Antibody recognition of a Demequina lutea transcriptional regulator

The target, a transcriptional regulator from Demequina lutea or possibly one domain of it: MGILTVTHQARRADFTYLRDALGLTAGNLSQHLTVLEDAGLITVEKGYEGKRARTWVQLTRDGKQALRDEIATLKSLIGTIDGA

The starting antibody Fv: VH: QVQLVQSGAEVKKPGASVKVSCKASGYNFDKSVISWVRQAPGQGIEWMGWIVAENGLSNYAQKVQGRVTMTTDRSTSTAYMDLRSLRSDDTAVYYCARSPIEDPYEESDEPDENVWGQGTTVTVSS VL: DVVMTQSPLSLPVTLGQPASISCRSSQSLLDSDGDLRLNWFQQRPGQSPRRLIYKASNRDSGVPDRFSGSGSGTDFTLKISRVEAEDVGFYYCMQDDAYYETFGGGTKVEIK

Structure prediction before any mutation:
Amino acid sequence: MGILTVTHQARRADFTYLRDALGLTAGNLSQHLTVLEDAGLITVEKGYEGKRARTWVQLTRDGKQALRDEIATLKSLIGTIDGA
Amino acid sequence: QVQLVQSGAEVKKPGASVKVSCKASGYNFDKSVISWVRQAPGQGIEWMGWIVAENGLSNYAQKVQGRVTMTTDRSTSTAYMDLRSLRSDDTAVYYCARSPIEDPYEESDEPDENVWGQGTTVTVSS
Amino acid sequence: DVVMTQSPLSLPVTLGQPASISCRSSQSLLDSDGDLRLNWFQQRPGQSPRRLIYKASNRDSGVPDRFSGSGSGTDFTLKISRVEAEDVGFYYCMQDDAYYETFGGGTKVEIK
């Protein structure tokens, strides 16, 4: 869920920002984005910044819910570790 | 092979217009940026503008904004630069140049070369 | 507006010796993708310009390895490790941000 977290914090993240923040190759990130888009968790918008092509990613409502569910799971796991 | 061939020399009077063509071959014309520059006699290179071939998005240098229009004809793989209200200081060699569209999301199979046309001499004299 | 300043304006060189051309921009050329948006062009007498270097340090295909580019932020250098007779001509730096392209004033390289 690194993609969902970074995209959520940025509100709208460009592809290069995600690639660099997550340490992924362009091909790996593109494959992950396709899976997330097919699952309805993100939208992918293509356009231009001046003469350069740009791709932006944004969470859908379902994507925000999936992220909230994952955070809740991690908080529970951290609580277990701290209680030990 | 990536190639740009420009139209022939033009002689114009002040106040006229000129339209220079730049025909491309050897790559997918739609996946390119065409830049236009000029070089006055004995002077350096001055950028005039660029156009994205597939969608017509363009930007022009401030000095020529309002007098220049850049267009493409995708069916003939040709870019055009139309300069209006010509003045004697528009006398120059005009070049087109091609680069691929840069897209970090999608790696391009297009040739990555920056390629230049042979130049078109435009002379503006009274 | 980005201003590009080249030095020297004229560079007489000896065959086989190194040569160096400087380019300075009025603002950083580091873009949001992490690329330095500085190019070097060669224009031989009577010819169209030819790109030698893109993104500060990458040689174009077919460019001899005696040409190298370096720099950071606002200061950039084109080096020719051993000048050959065919290297005579004008050299231009150029910034190309997403919106504008700006050339330096040029450097004339000639054999002394």

The site spanned helical residues, including F15, T16, A26, S30 and L33, and a strand-loop-strand segment from V44 to T55, rich in positive charge from K46, K51, R52 and R54. Antibody residues are marked heavy or light and numbered sequentially along each chain; unmarked residues are the target's. All structures and binding effects here were computed, not measured. The starting antibody served as the initial running best.

The first design made heavy E54R, heavy L57P and light Y99W. Heavy E54 had hydrogen-bonded to Y48, heavy L57 had rested against it, and light Y99 had covered E49 and G50. The set was predicted to be neutral and was not kept. Each replacement preserved its predecessor's contacts, suggesting some latitude in side-chain choice.

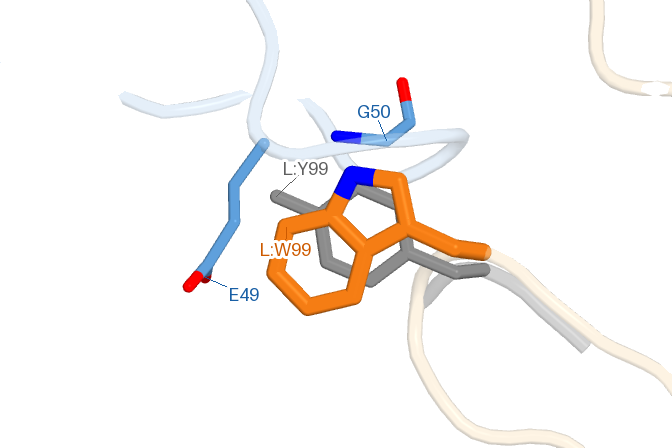
Light Y99W beside E49 and G50, with the old side chain gray, the new one orange and target residues blue. Each close-up shows one of several predicted models, with close polar atoms joined by dashes; the description keeps to bonds found in a majority of the models.

Next came heavy W50D, heavy Y105Q and light R37D. Heavy W50 had lain against G50 and K51, heavy Y105 against F15, S30, K46 and T55, and light R37 near the like-charged R52. The prediction was neutral, leaving the running best unchanged. The aspartates formed salt bridges with K51 and R52, and the glutamine hydrogen-bonded to S30 and K46. Losses perhaps offset these gains: heavy E102's backbone bond to A53 and light E101's salt bridge with K51 both disappeared.

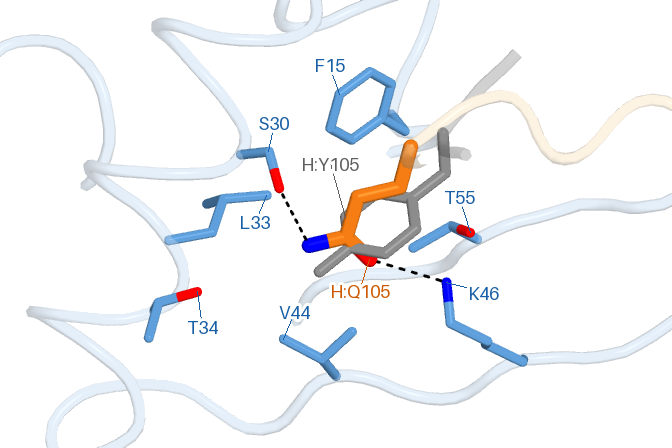
Heavy Y105Q among F15, S30, K46 and T55.

Heavy N55L, I101E, D103G and Y105L replaced, respectively, a residue grazing Y48, one packed against Y48, one touching A53 and the tyrosine beside F15. Together they were predicted to be strongly deleterious. No reliable binding pose emerged, so contacts could not explain the loss.

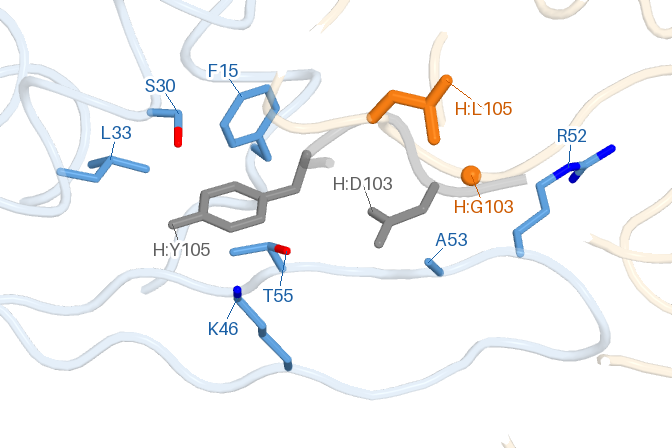
Heavy Y105L and D103G near F15, S30 and A53.

Another design combined heavy L57N, D103Y and P104L with light Y99F. The originals had touched Y48, A53, the surface around F15 and R54 (only faintly), and E49 and G50, respectively. This combination was predicted to be deleterious. Although the leucine reached R54, the asparagine scarcely met Y48 and heavy Y105 left S30. Thinner packing, or removing an acid near a basic surface, may have been responsible.

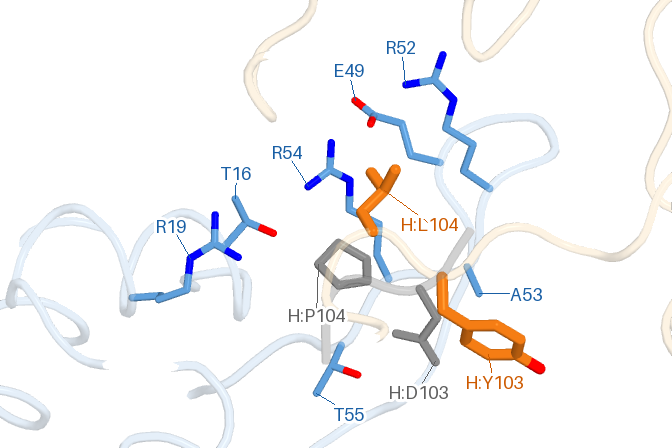
Heavy P104L and D103Y near A53, R54 and T55.

Heavy W50L and V52I accompanied light D33Q and D96E. Both heavy residues had packed against K51, light D96 had formed a salt bridge with it, and light D33 had engaged T16 and R54. A deleterious effect was predicted. The glutamate retained its bridge, but the uncharged glutamine held only T16, the leucine missed G50, and heavy L57 left Y48. The lost charge pair and reduced packing were plausible causes.

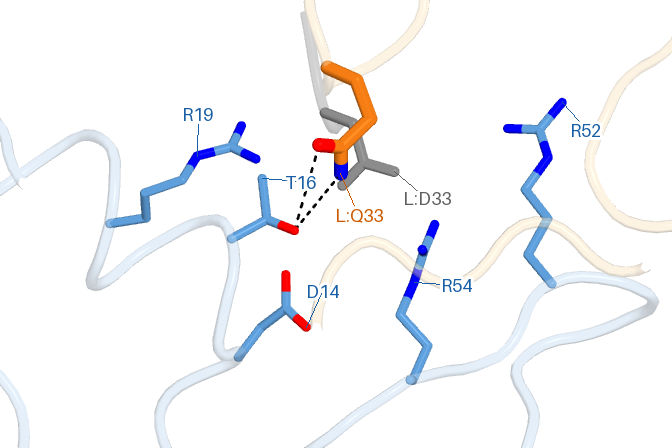
Light D33Q near T16 and R54.

Heavy W50D returned with light R37P, D96L and D97E. These edits replaced the tryptophan over K51, the arginine near R52, an aspartate paired with K51 and another just brushing it. They were predicted to be severely deleterious, and the complex could not be placed with confidence. Because heavy W50D had appeared in a neutral design, its new companions were the likelier cause.

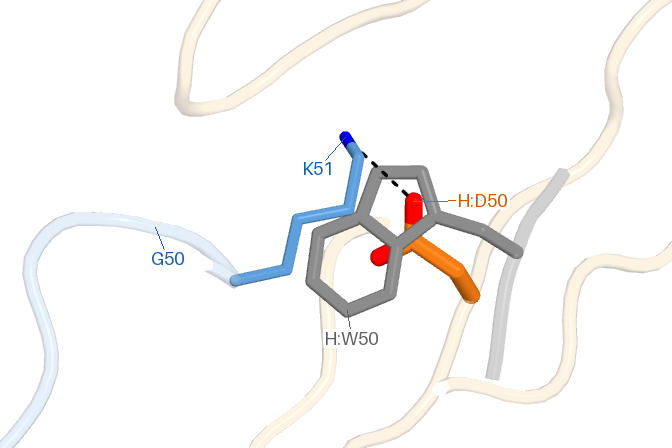
Heavy W50D beside G50 and K51.

Heavy I101F, heavy D103W and light A98T enlarged residues that had touched Y48, A53 and E49, respectively; light A98 had also shared a backbone hydrogen bond with K51. The predicted effect was strongly deleterious. Crowding was conceivable, but there was no dependable pose in which to check it.

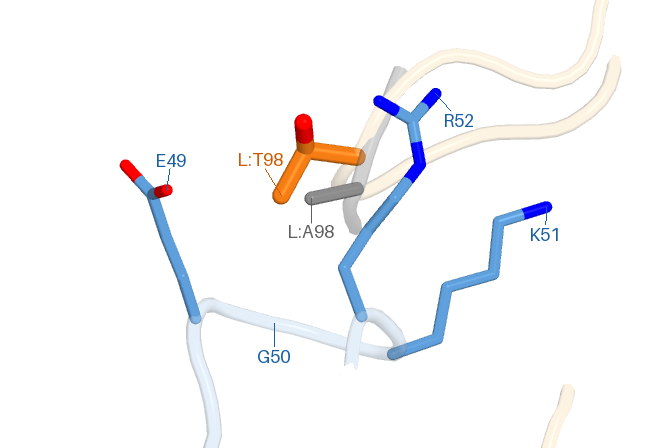
Light A98T beside E49, G50, K51 and R52.

Heavy V52T and E102F were tried with light R37K and D97T. Heavy V52 had contacted Y48 and K51, heavy E102 had bonded to the A53 backbone, light R37 had neighboured R52, and light D97 had skimmed K51. This set was predicted to be highly deleterious. The binding geometry was uncertain, though the loss of acids facing a basic site may have contributed.

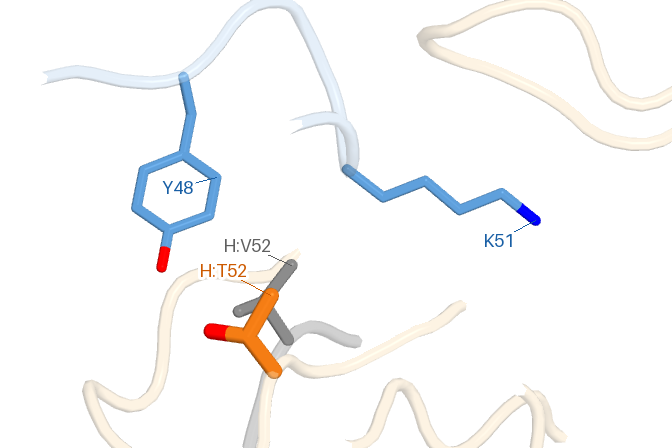
Heavy V52T beside Y48 and K51.

Heavy W50Q, heavy D103W and light E101W altered the packing on G50 and K51, the contact with A53 and a salt bridge to K51. The design was predicted to be strongly deleterious. Without a credible pose the cause remained open, although K51 stood to lose both aromatic cover and a countercharge.

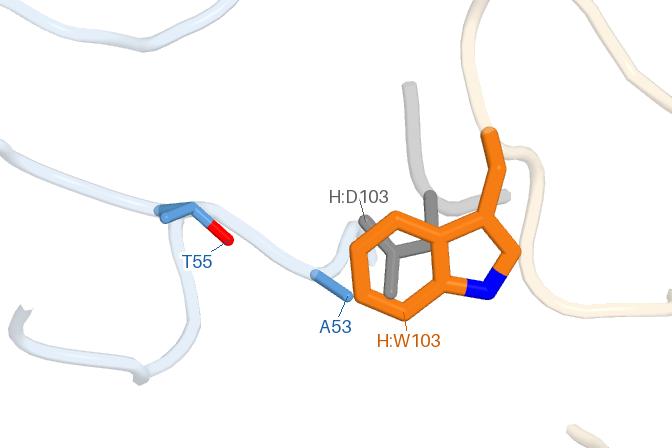
Heavy D103W near A53 and T55, with the variant laid onto the earlier design's pose.

Heavy Y105P, light A98F and light Y99D changed the tyrosine spanning F15 to T55 and the light-chain pair lying against E49. The outcome was predicted to be deleterious. The phenylalanine kept the backbone bond to K51 and reached R52, but the proline retained only F15 and the aspartate hardly touched G50. Removing both tyrosines probably sacrificed too much packing.

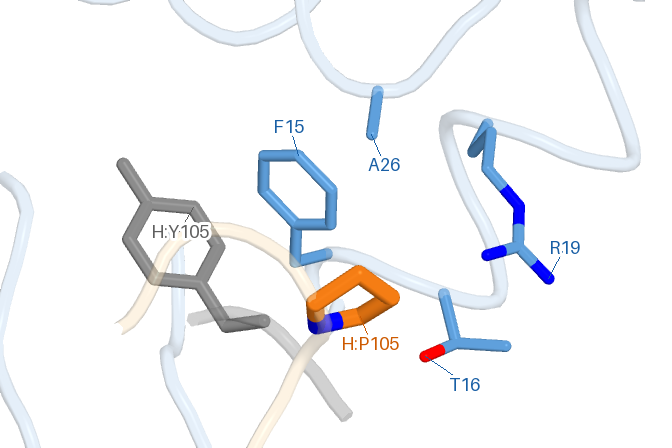
Heavy Y105P near F15, T16, R19 and A26, with the old binder laid onto the new pose.

Heavy W50E, E54I, I101V and Y105F replaced the cover over G50 and K51, the hydrogen bond and a packing contact to Y48, and the tyrosine beside F15. These edits were predicted to be deleterious overall. The phenylalanine reached L33 and the valine added A53, but the glutamate and isoleucine made only glancing contacts. Heavy V52 and light A98 also lost their holds on K51, and heavy L57 left Y48, suggesting a looser grip on the loop despite new contacts nearby.

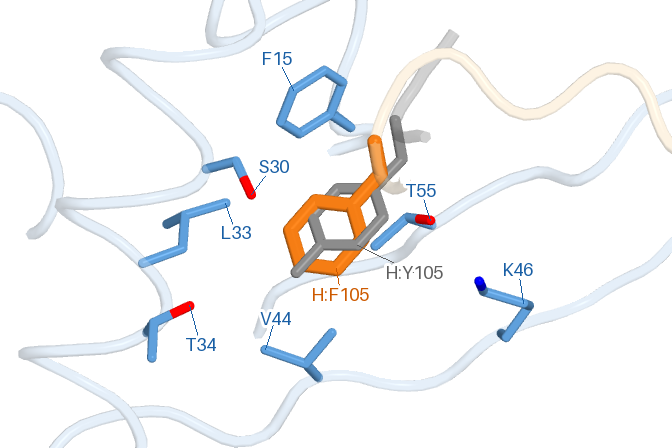
Heavy Y105F among F15, S30, L33 and T55.

Heavy A53P, I101V and Y105W were combined with light R37I. The alanine had made no steady contact, the isoleucine had met Y48, the tyrosine had spanned F15 to T55, and the arginine had faced R52. The changes were predicted to be neutral and were not retained. The tryptophan reached hydrophobic L33 and V44 but left S30 and K46, while heavy E102 lost its backbone bond to A53. Gains and losses apparently balanced.

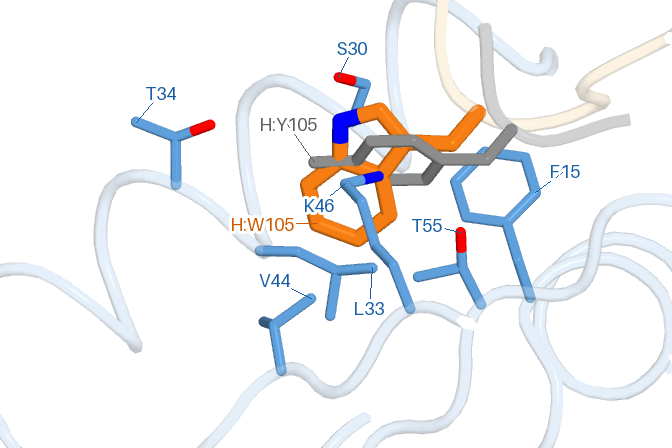
Heavy Y105W among F15, L33, V44 and T55.

Heavy E102D and Y105K, with light R37K and A98P, changed the residues backbone-bonded to A53 and K51, the tyrosine against F15 and the arginine near R52. A neutral effect was predicted, so the running best stayed. Both backbone bonds survived, and the heavy-chain lysine touched only F15 and T55. Better charge pairing may have compensated: the aspartate bridged to R52, heavy E54 bridged to K46, and the light-chain lysine made no steady contact.

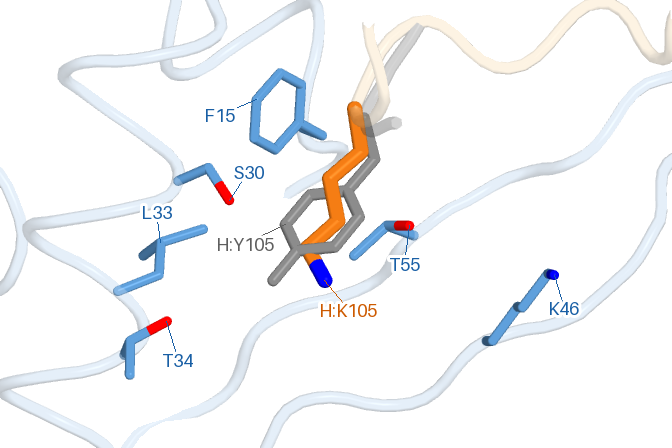
Heavy Y105K near F15 and T55.

Heavy F29S, P104D and Y105W replaced a phenylalanine without steady target contact, the proline skimming F15, A53 and R54, and the neighbouring tyrosine. This design was predicted to be beneficial and became the running best. The aspartate packed against F15, R54 and T55, hydrogen-bonded to T55, and made a backbone bond with A53 that proline, lacking an amide hydrogen, could not donate. The tryptophan kept the tyrosine's contacts and added L33 and V44; the serine made none. Since heavy Y105W had also appeared in a neutral design, the aspartate or its pairing with tryptophan probably mattered, though no edit was isolated.

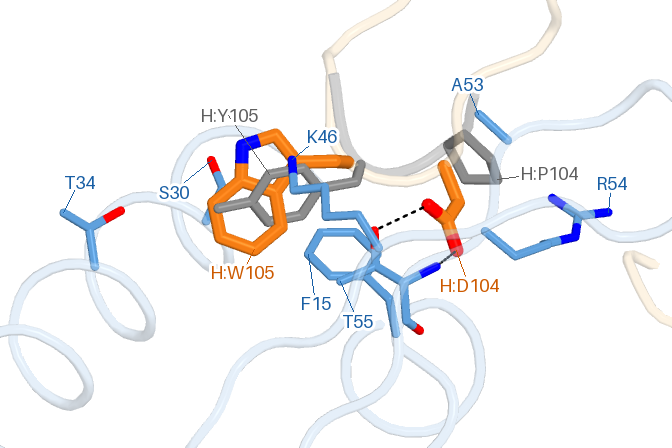
Heavy Y105W and P104D near F15, S30, A53, R54 and T55.

On that background, heavy E54Q, L57Y and D103G changed the residues that had hydrogen-bonded to Y48, packed against it and touched A53. The result was predicted to be strongly deleterious. The Y48 contacts persisted and the glycine still grazed A53, so contacts explained little. Lost negative charge or a more flexible heavy CDR3 loop might have contributed.

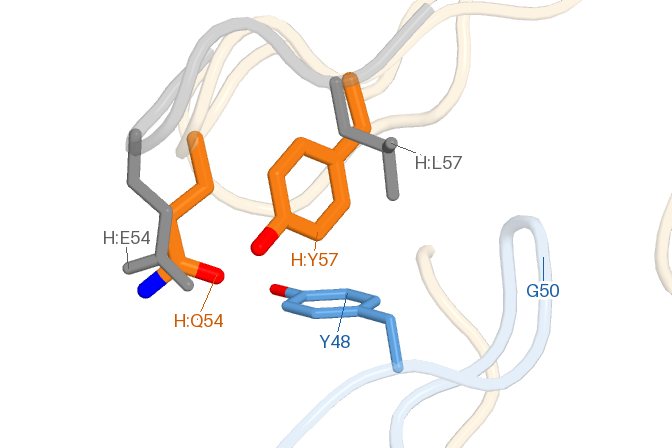
Heavy L57Y and E54Q near Y48 and G50.

Heavy A53P, I101V, E106Y and E107D were also made on the running best. The alanine had lacked steady contact, the isoleucine had touched Y48, heavy E106 had brushed A26, and heavy E107 had packed on A26 and G27 while bonding to the G27 backbone. The set was predicted to be beneficial and was kept. The shorter aspartate hydrogen-bonded to the backbones of both A26 and G27, and the valine added A53, while the proline and tyrosine made little or no contact. Heavy N55 settled against Y48, and the heavy W105 backbone bonded to S30. A closer overall fit seemed likely, without any single edit earning the credit.

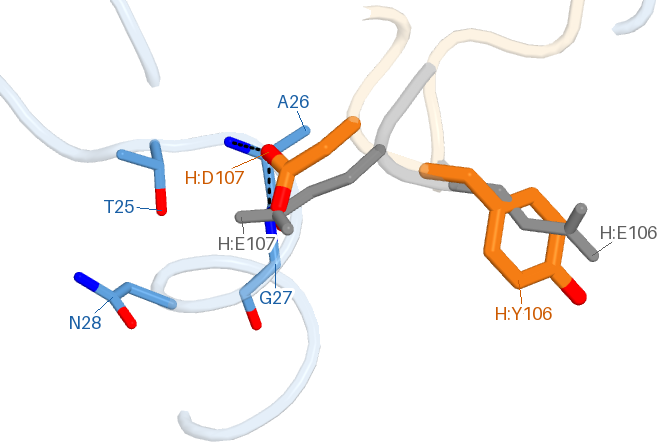
Heavy E107D and E106Y near T25, A26, G27 and N28.

The overall best carried heavy F29S, A53P, I101V, P104D, Y105W, E106Y and E107D, with the light chain unchanged. It had a confidently modelled interface and was predicted to bind far better than the start.

Its sequence: VH: QVQLVQSGAEVKKPGASVKVSCKASGYNSDKSVISWVRQAPGQGIEWMGWIVPENGLSNYAQKVQGRVTMTTDRSTSTAYMDLRSLRSDDTAVYYCARSPVEDDWYDSDEPDENVWGQGTTVTVSS VL: DVVMTQSPLSLPVTLGQPASISCRSSQSLLDSDGDLRLNWFQQRPGQSPRRLIYKASNRDSGVPDRFSGSGSGTDFTLKISRVEAEDVGFYYCMQDDAYYETFGGGTKVEIK

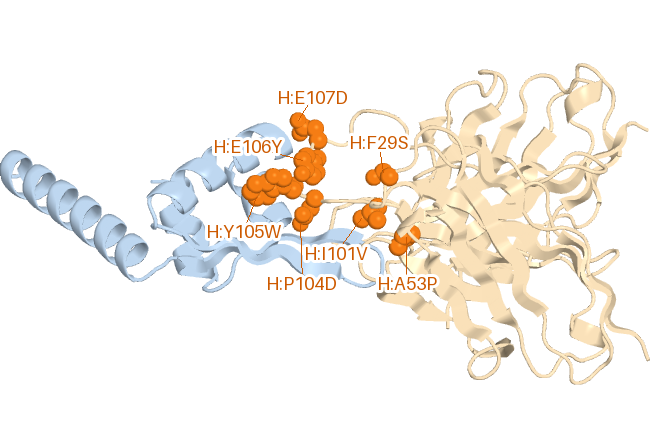
The final complex, with the target pale blue, the binder pale orange and side chains differing from the start as orange spheres.

The predictions favored a heavy CDR3 fitted closely to the target: a compact hydrophobe at heavy 101 for Y48 and A53, aspartate at heavy 104 for T55, tryptophan at heavy 105 for F15, L33 and V44, and aspartate at heavy 107 for the A26 and G27 backbone. They also favored retaining the packing of heavy W50, V52 and L57 and light Y99 around Y48 to K51, and the acids at light 31, 33, 96 and 101 facing R52, R54 and K51. With the caution that edits always came in groups, they argued against stripping those acids, loosening the grip on that loop, or replacing heavy D103, which was changed only in designs predicted to be deleterious.